# Substitutions in a minibinder against a TusE/DsrC/DsvC family sulfur relay protein

The target was a TusE/DsrC/DsvC family sulfur relay protein from Pseudomonadota.

Target sequence: MSEARATADTLLIEGTEYRLDQGGYLLDSSCWTKGFAEAMAVKESLQLNPEHWQLIEFARNHYFRYDDTPAMRVLVKWTRKQFGNENGNSRYLYRLFPEGPGKQLSLLAGLPKPVSCI

Starting binder sequence: SREDYLRFVDQMIPLLRAVGFTPAATASIRRELEAMGDPELAARFVRELFDDPEEQKYVRQLEQALREFLRENQ

Structure prediction before any mutation:
Amino acid sequence: MSEARATADTLLIEGTEYRLDQGGYLLDSSCWTKGFAEAMAVKESLQLNPEHWQLIEFARNHYFRYDDTPAMRVLVKWTRKQFGNENGNSRYLYRLFPEGPGKQLSLLAGLPKPVSCI
Amino acid sequence: SREDYLRFVDQMIPLLRAVGFTPAATASIRRELEAMGDPELAARFVRELFDDPEEQKYVRQLEQALREFLRENQ
Repeated sequence: MSEARATADTLLIEGTEYRLDQGGYLLDSSCWTKGFAEAMAVKESLQLNPEHWQLIEFARNHYFRYDDTPAMRVLVKWTRKQFGNENGNSRYLYRLFPEGPGKQLSLLAGLPKPVSCI
Repeated sequence: SREDYLRFVDQMIPLLRAVGFTPAATASIRRELEAMGDPELAARFVRELFDDPEEQKYVRQLEQALREFLRENQ
């Protein structure tokens, strides 16, 4: 357990080592796997359902297209289209990601820490 | 002051609960607001969480709280 000057942590999954930054975000998004997302879900006390996986895929596609994680309004808008008007809101996203949709989605999707919560 | 800012953040909690955020989500949002430390940024963040037209009364309460904070902390 090192800590005053920790540079990176790791997550070891079935012999594969994934390097994390100080906030726990995957350092190299291209190394991401579904196994990483599943291990991260355990750490986050989440059971991943189909909606979680669709949002993870959306966030990863968004990141590699725009070099940025999706903002909350982007997530809400996409969720409305994909899951219907009654689910197109921040409350639904917080039900899927209780510790914060931007934060937890980036953790699960192997993306950088979101720059802003707006 | 930091104390005044946290009191402002506390005013947001009942609004979030009223629209239906769970206690867990509300606690997480509170932690995020505390980390921001900027009342205008915090207000913008919370405003974005009110997605429906019927929630505009809570947006008005949020804006009033921000105006009061800014007046008292000039």

All structures and binding outcomes here are computed predictions, and none was tested by experiment.

## Phe21Trp

Phe21, in the loop after the binder's first helix, lay against the target's Ser90, Arg91 and Tyr94. With tryptophan in its place, computed binding went down sharply, and the starting design remained the parent sequence.

Trp21 touched the same residues, but the salt bridge between binder Asp52 and target Arg91 disappeared. The larger ring may have fitted poorly in a space suited to phenylalanine.

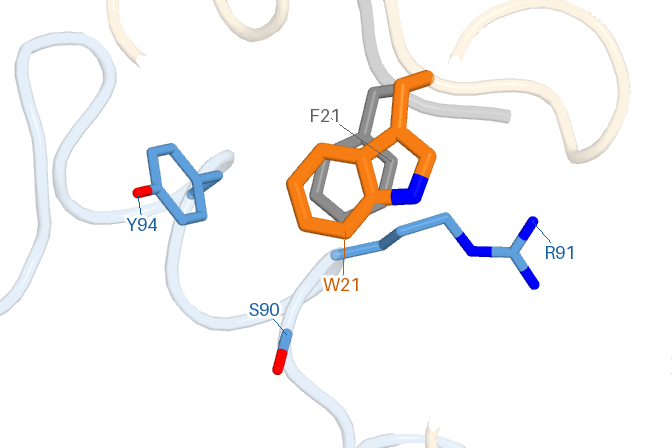
Phe21Trp beside target Ser90, Arg91 and Tyr94, with the old side chain in gray, the new one in orange and target residues in blue. The close-ups each come from a single predicted structure, whose polar contacts are dashed; the discussion ignores those that don't recur across predictions.

## Phe45Lys

In the binder's third helix, Phe45 rested on the target's C-terminal Ile118. The lysine variant ranked about level with the parent sequence and was not kept.

Lys45 only grazed target Ser116 and Ile118, and binder Glu48 no longer lay against target Arg73. Since an aromatic ring could give way to a flexible, charged chain, this hydrophobic contact probably contributed little.

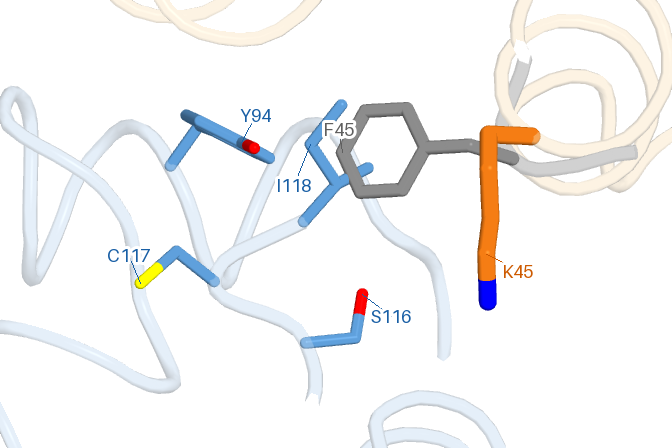
Phe45Lys with target Tyr94, Ser116, Cys117 and Ile118.

## Asp52Leu

Asp52, in the loop between the binder's third and fourth helices, formed a salt bridge with target Arg91. Substituting leucine left computed binding essentially unchanged, so aspartate stayed.

Leu52 made only slight contact with Arg91, while binder Leu49 gained a backbone hydrogen bond to target Ser90. The salt bridge appeared dispensable, perhaps because binder Glu55 also paired with that arginine.

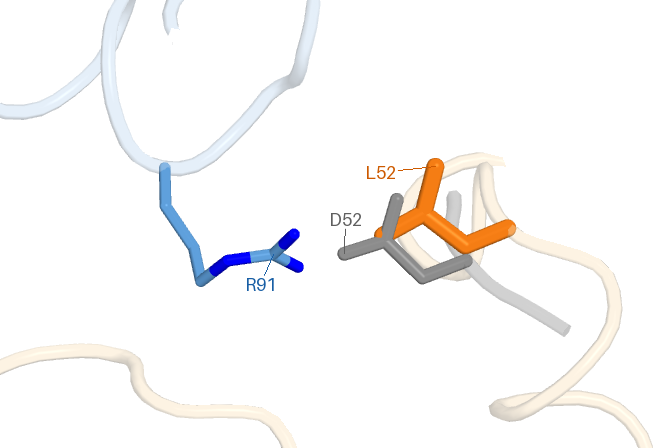
Asp52Leu with target Arg91.

## Ala25Ser

Ala25, in the binder's second helix, sat against target Tyr94. The calculation had no real preference between it and serine, and the parent sequence was retained.

Ser25 kept the contact with Tyr94. Serine is only a hydroxyl larger than alanine, and the site seemed to accommodate that addition without profiting from it.

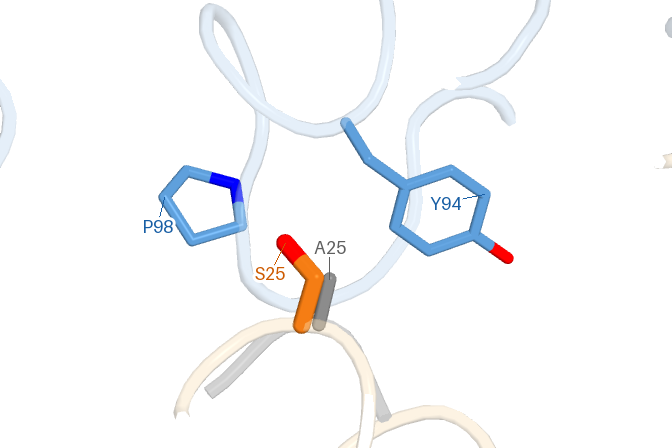
Ala25Ser with target Tyr94 and Pro98.

## Pro14Ala

Pro14 lay within the binder's first helix and had no persistent contact with the target. Its replacement by alanine was predicted to improve binding, and this variant became the parent sequence.

Ala14 made no lasting contact either, and binder Glu48 lost both its packing and its salt bridge with target Arg73, so the contacts did not explain the gain. Proline lacks the backbone amide hydrogen that a helix uses for hydrogen bonding, whereas alanine is an excellent helix former. A more regular first helix may have better supported the nearby loop carrying Phe21.

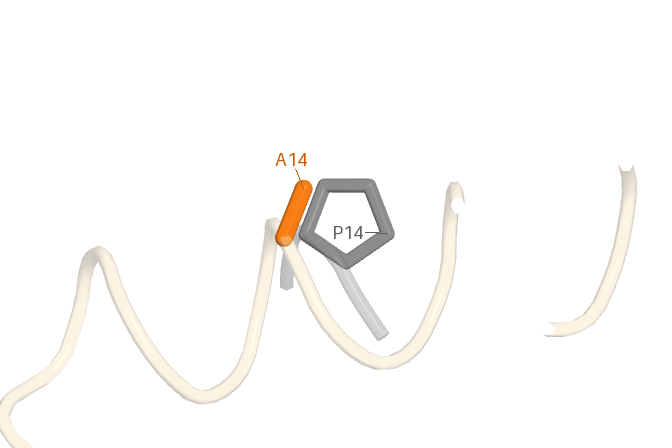
Pro14Ala, with no target residue close enough to be drawn.

## Asp52Gly

In the new parent sequence, binder Asp52 still paired with target Arg91. Removing its side chain with a glycine substitution had little effect on computed binding, and the change was not carried forward.

Gly52 had no consistent contact with the target. Together with the leucine result, this suggested that the interface did not depend on a negative charge here.

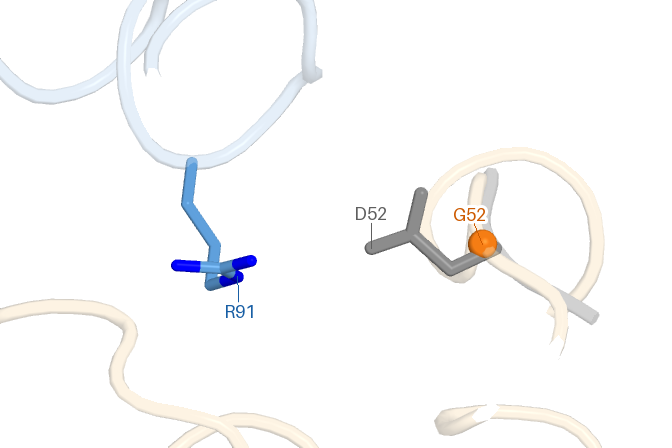
Asp52Gly with target Arg91.

## Leu49Tyr

Leu49, in the binder's third helix, leaned on target Ser90. Tyrosine at this position was predicted to destabilize the complex severely and was discarded.

Tyr49 actually reached more of the target, touching Met72, Ser90 and Tyr94, with a backbone hydrogen bond to Ser90 and a hydrogen bond to Tyr94. Those contacts alone did not account for the loss. One possibility is that the long, rigid side chain could be housed only by straining the surrounding interface.

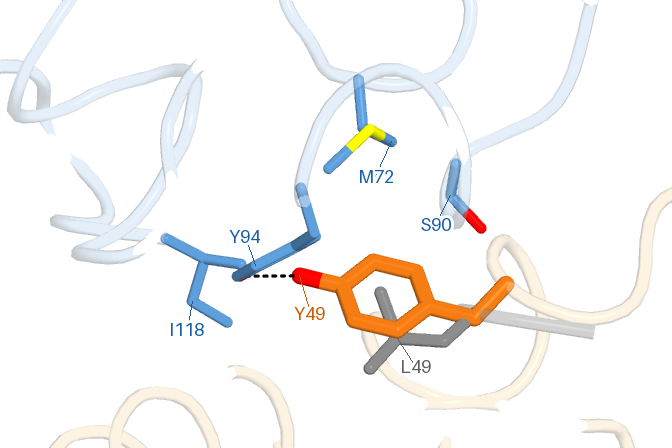
Leu49Tyr with target Met72, Ser90, Tyr94 and Ile118.

## Ser28Gly

From the binder's second helix, Ser28 hydrogen-bonded to the backbone of target Pro98 and Glu99 and also nestled against Glu99. The glycine variant ranked worse, leaving the parent sequence as it was.

Gly28 merely brushed these loop residues. The loss of the hydroxyl's hydrogen bonds was the likely cause, and glycine's flexibility may also have weakened the helix.

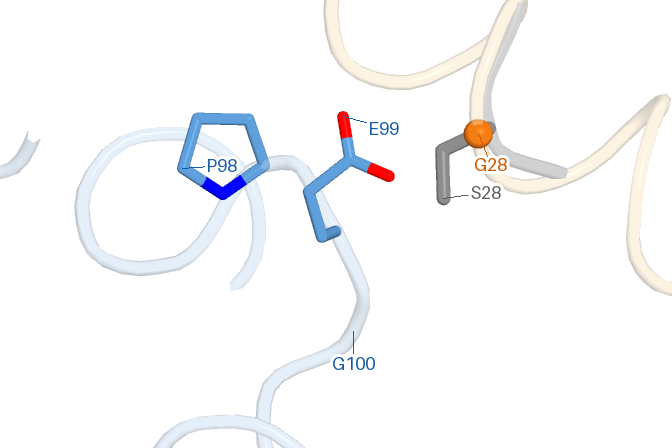
Ser28Gly with target Pro98, Glu99 and Gly100.

## Ser28Arg

Arginine was tried next in place of binder Ser28, the partner of the target's Pro98 and Glu99 backbone. It was strongly disfavored by the calculation, and serine stayed.

Arg28 lay along Glu99 and formed a salt bridge with it, but the hydrogen bonds to the target backbone were gone. Complementary charge apparently could not make up for them, and so long a side chain may have crowded the spot where the helix met the loop.

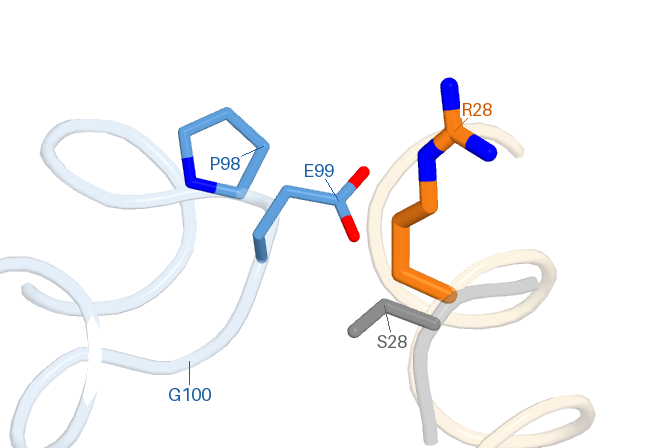
Ser28Arg with target Pro98, Glu99 and Gly100.

## Ser28Val

This substitution exchanged binder Ser28, with its hydrogen bonds to the same target loop, for the small, nonpolar valine. Computed binding went down, and the variant was set aside.

Val28 still touched Glu99 but had no hydroxyl to offer. Elsewhere, binder Val19 gained a backbone hydrogen bond to target Arg91, and binder Asp52 switched its salt bridge from Arg91 to target Arg80. Glycine, arginine and valine had all given up serine's bonds to the loop backbone, which made that their most plausible shared shortcoming.

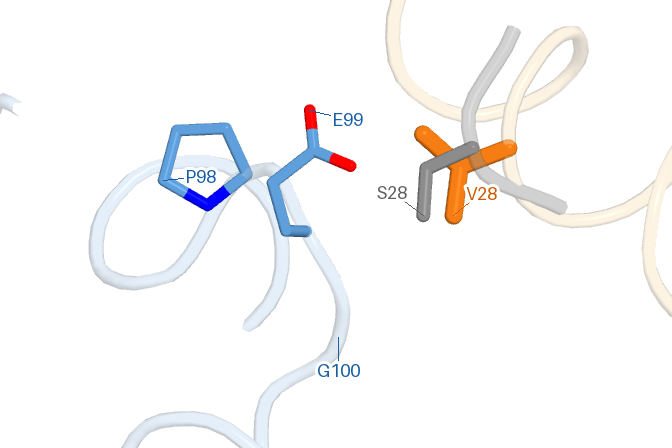
Ser28Val with target Pro98, Glu99 and Gly100.

## Phe21Arg

Here arginine replaced the binder's Phe21, whose ring contacted target Ser90, Arg91 and Tyr94. The substitution was predicted to impair binding greatly, so phenylalanine was retained.

The variant could not be placed reliably on the target, and its contacts were therefore unknown. Losing the ring while bringing a positive charge close to Arg91 would be expected to be costly. With tryptophan also faring badly, the site seemed selective for both size and chemistry.

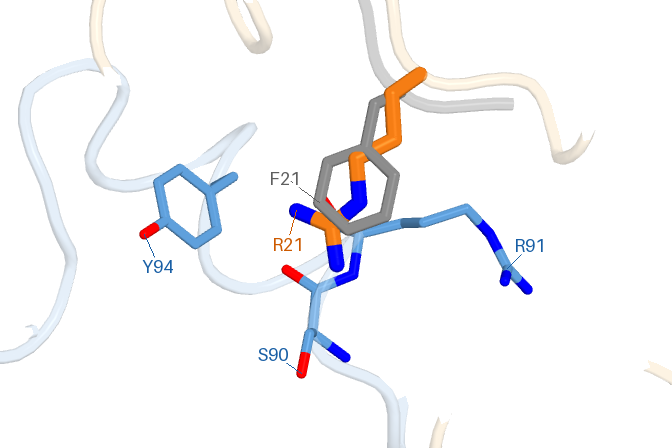
Phe21Arg, with the variant laid onto the earlier design's pose beside target Ser90, Arg91 and Tyr94.

## Val19Ala

Val19, at the end of the binder's first helix, only skimmed target Arg91 in the parent sequence. Shortening it to alanine was predicted to stabilize the complex. This variant, which also carried Pro14Ala, became the new parent sequence.

Ala19 touched Arg91 just as lightly, but binder Leu49 now rested against target Tyr94. Removing the branched side chain may have let the binder settle more closely around that tyrosine. Alanine's greater preference for helices could also have helped.

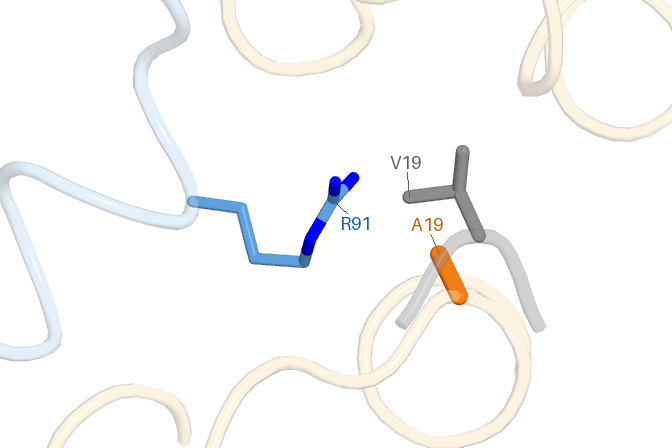
Val19Ala with target Arg91.

## Glu55Asp

Glu55, in the binder's fourth helix, made a salt bridge with target Arg91. The shorter aspartate was neither favored nor disfavored to any clear degree, and glutamate was kept.

Asp55 preserved the salt bridge, and binder Ala19 gained a backbone hydrogen bond to Arg91. The long, flexible arginine could probably meet either acid. Because both carry a negative charge, this variant did not test whether the charge was needed.

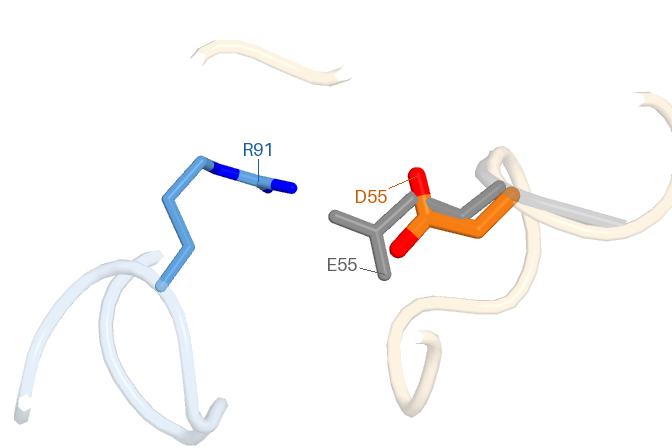
Glu55Asp with target Arg91.

## Ile29Met

Ile29 sat a helical turn beyond Ala25 in the binder and likewise pressed against target Tyr94. With methionine there, the design ranked worse than the parent sequence, which was retained.

Met29 still reached Tyr94, but binder Asp51 lost its close packing with target Ser90. Both side chains are hydrophobic, so shape was the likelier issue: compact, branched isoleucine may have made a firmer seat for the tyrosine than flexible methionine.

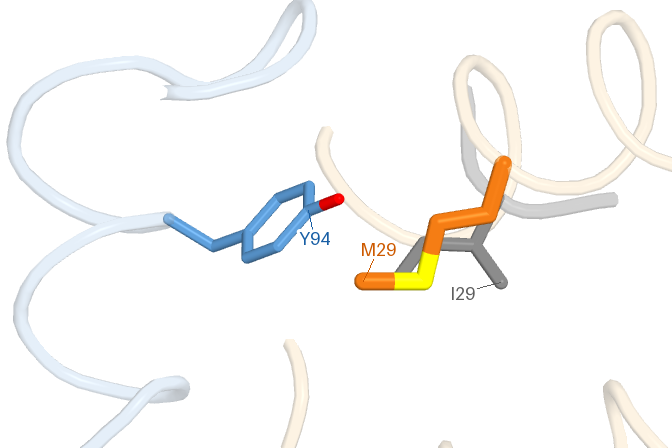
Ile29Met with target Tyr94.

## Val59Thr

Val59, in the binder's fourth helix, made no sustained contact with the target. Computed binding held about steady with threonine, and the substitution was not adopted.

Thr59 also stayed clear of the target. Threonine has nearly the shape of valine, and exchanging a methyl for a hydroxyl away from the interface probably disturbed little.

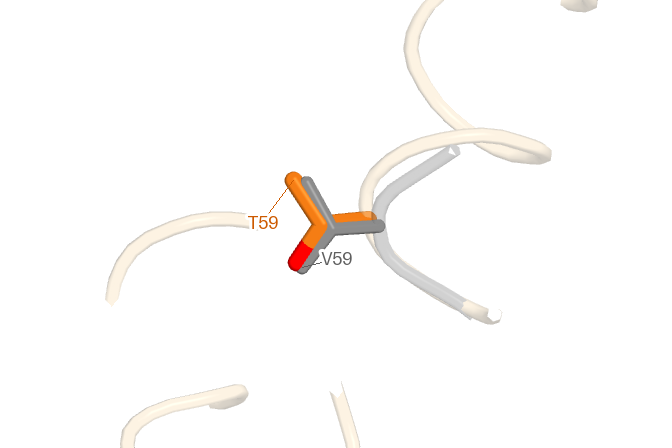
Val59Thr, with no target residue near enough to be shown.

## Asp52Tyr

Binder Asp52, still the salt-bridge partner of target Arg91, was changed to tyrosine. Computed binding went down steeply, and the parent sequence stood.

Tyr52 lay against target Asn89 and hydrogen-bonded to it and to the backbone of target Asn85. Binder Ala19 gained a backbone hydrogen bond to Arg91. However, binder Leu49 lost its packing with target Tyr94, as did binder Asp51 with target Ser90.

The missing salt bridge was an unlikely cause, since leucine and glycine had been tolerated in earlier parent sequences. More probably, the bulky ring found its new partners at the cost of shifting the binder against Ser90 and Tyr94.

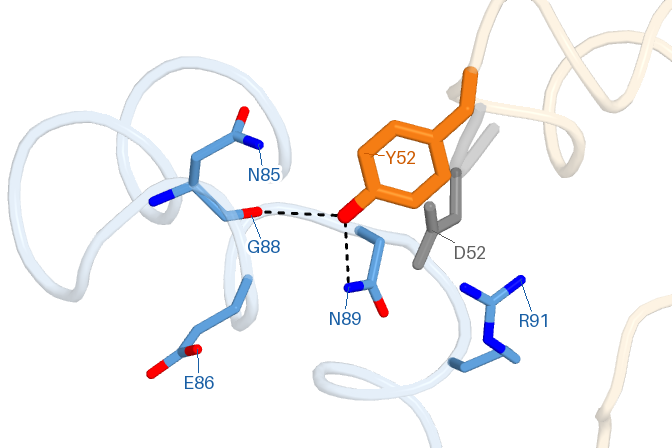
Asp52Tyr with target Asn85, Glu86, Gly88, Asn89 and Arg91.

## Gly20Tyr

Gly20, in the binder loop just before Phe21, made only glancing contact with target Arg91. The calculation heavily disfavored tyrosine here, and glycine was kept.

Tyr20 engaged Arg91 no more closely, while the packing of binder Leu49 with target Tyr94 and of binder Asp51 with target Ser90 was again lost. Glycine at the end of a helix often adopts backbone angles that other residues resist, so the substitution may have distorted the turn that positioned Phe21.

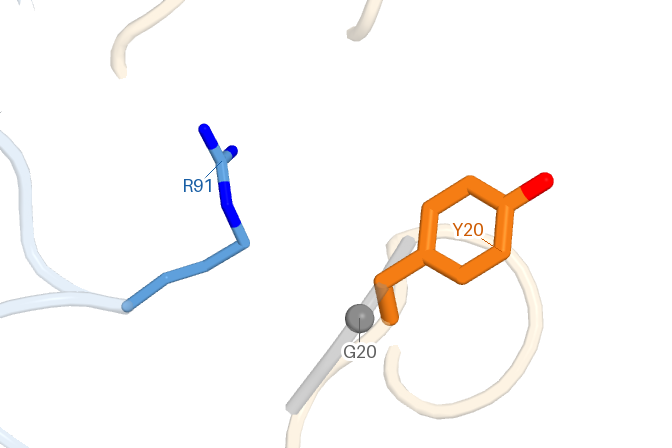
Gly20Tyr with target Arg91.

## The final design and what the target favors

The best design was Pro14Ala+Val19Ala. It ranked far better than the starting design, and its interface was predicted with confidence.

Final binder sequence: SREDYLRFVDQMIALLRAAGFTPAATASIRRELEAMGDPELAARFVRELFDDPEEQKYVRQLEQALREFLRENQ

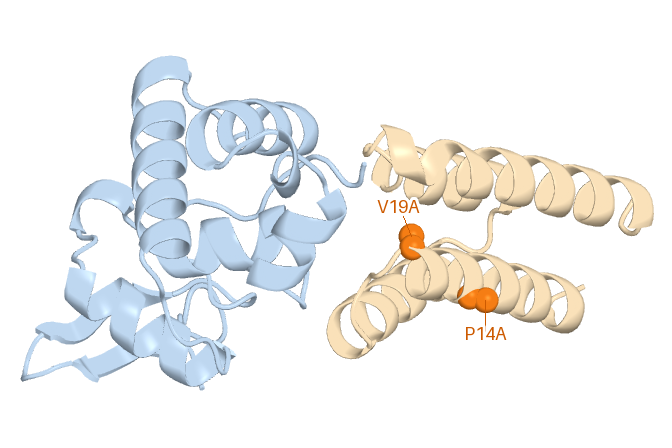
The whole final complex, with the target in pale blue, the binder in pale orange and the side chains that differ from the start as orange spheres.

The predictions favored a close fit around the target helix bearing Ser90, Arg91 and Tyr94. On the binder, this meant phenylalanine at 21 and aliphatic side chains against Tyr94, with isoleucine preferred to methionine at 29 and leucine to tyrosine at 49. Either alanine or serine served at 25. At 28, the predictions favored serine, whose hydroxyl could bond to the target backbone at Glu99.

Binder Asp51 hydrogen-bonded to target Ser90, and binder Arg31 paired with target Glu99, but neither was varied, so their importance remained untested. Near target Arg91, either acid suited binder position 55, and the charge at 52 appeared optional. Position 45 tolerated lysine.

Both predicted gains came from alanine in the binder's first helix, at positions with little or no target contact. The calculation disfavored replacing Gly20 with tyrosine, putting arginine at 21 or 28, and introducing larger aromatic side chains at 21, 49 or 52, even where these reached new partners on the target.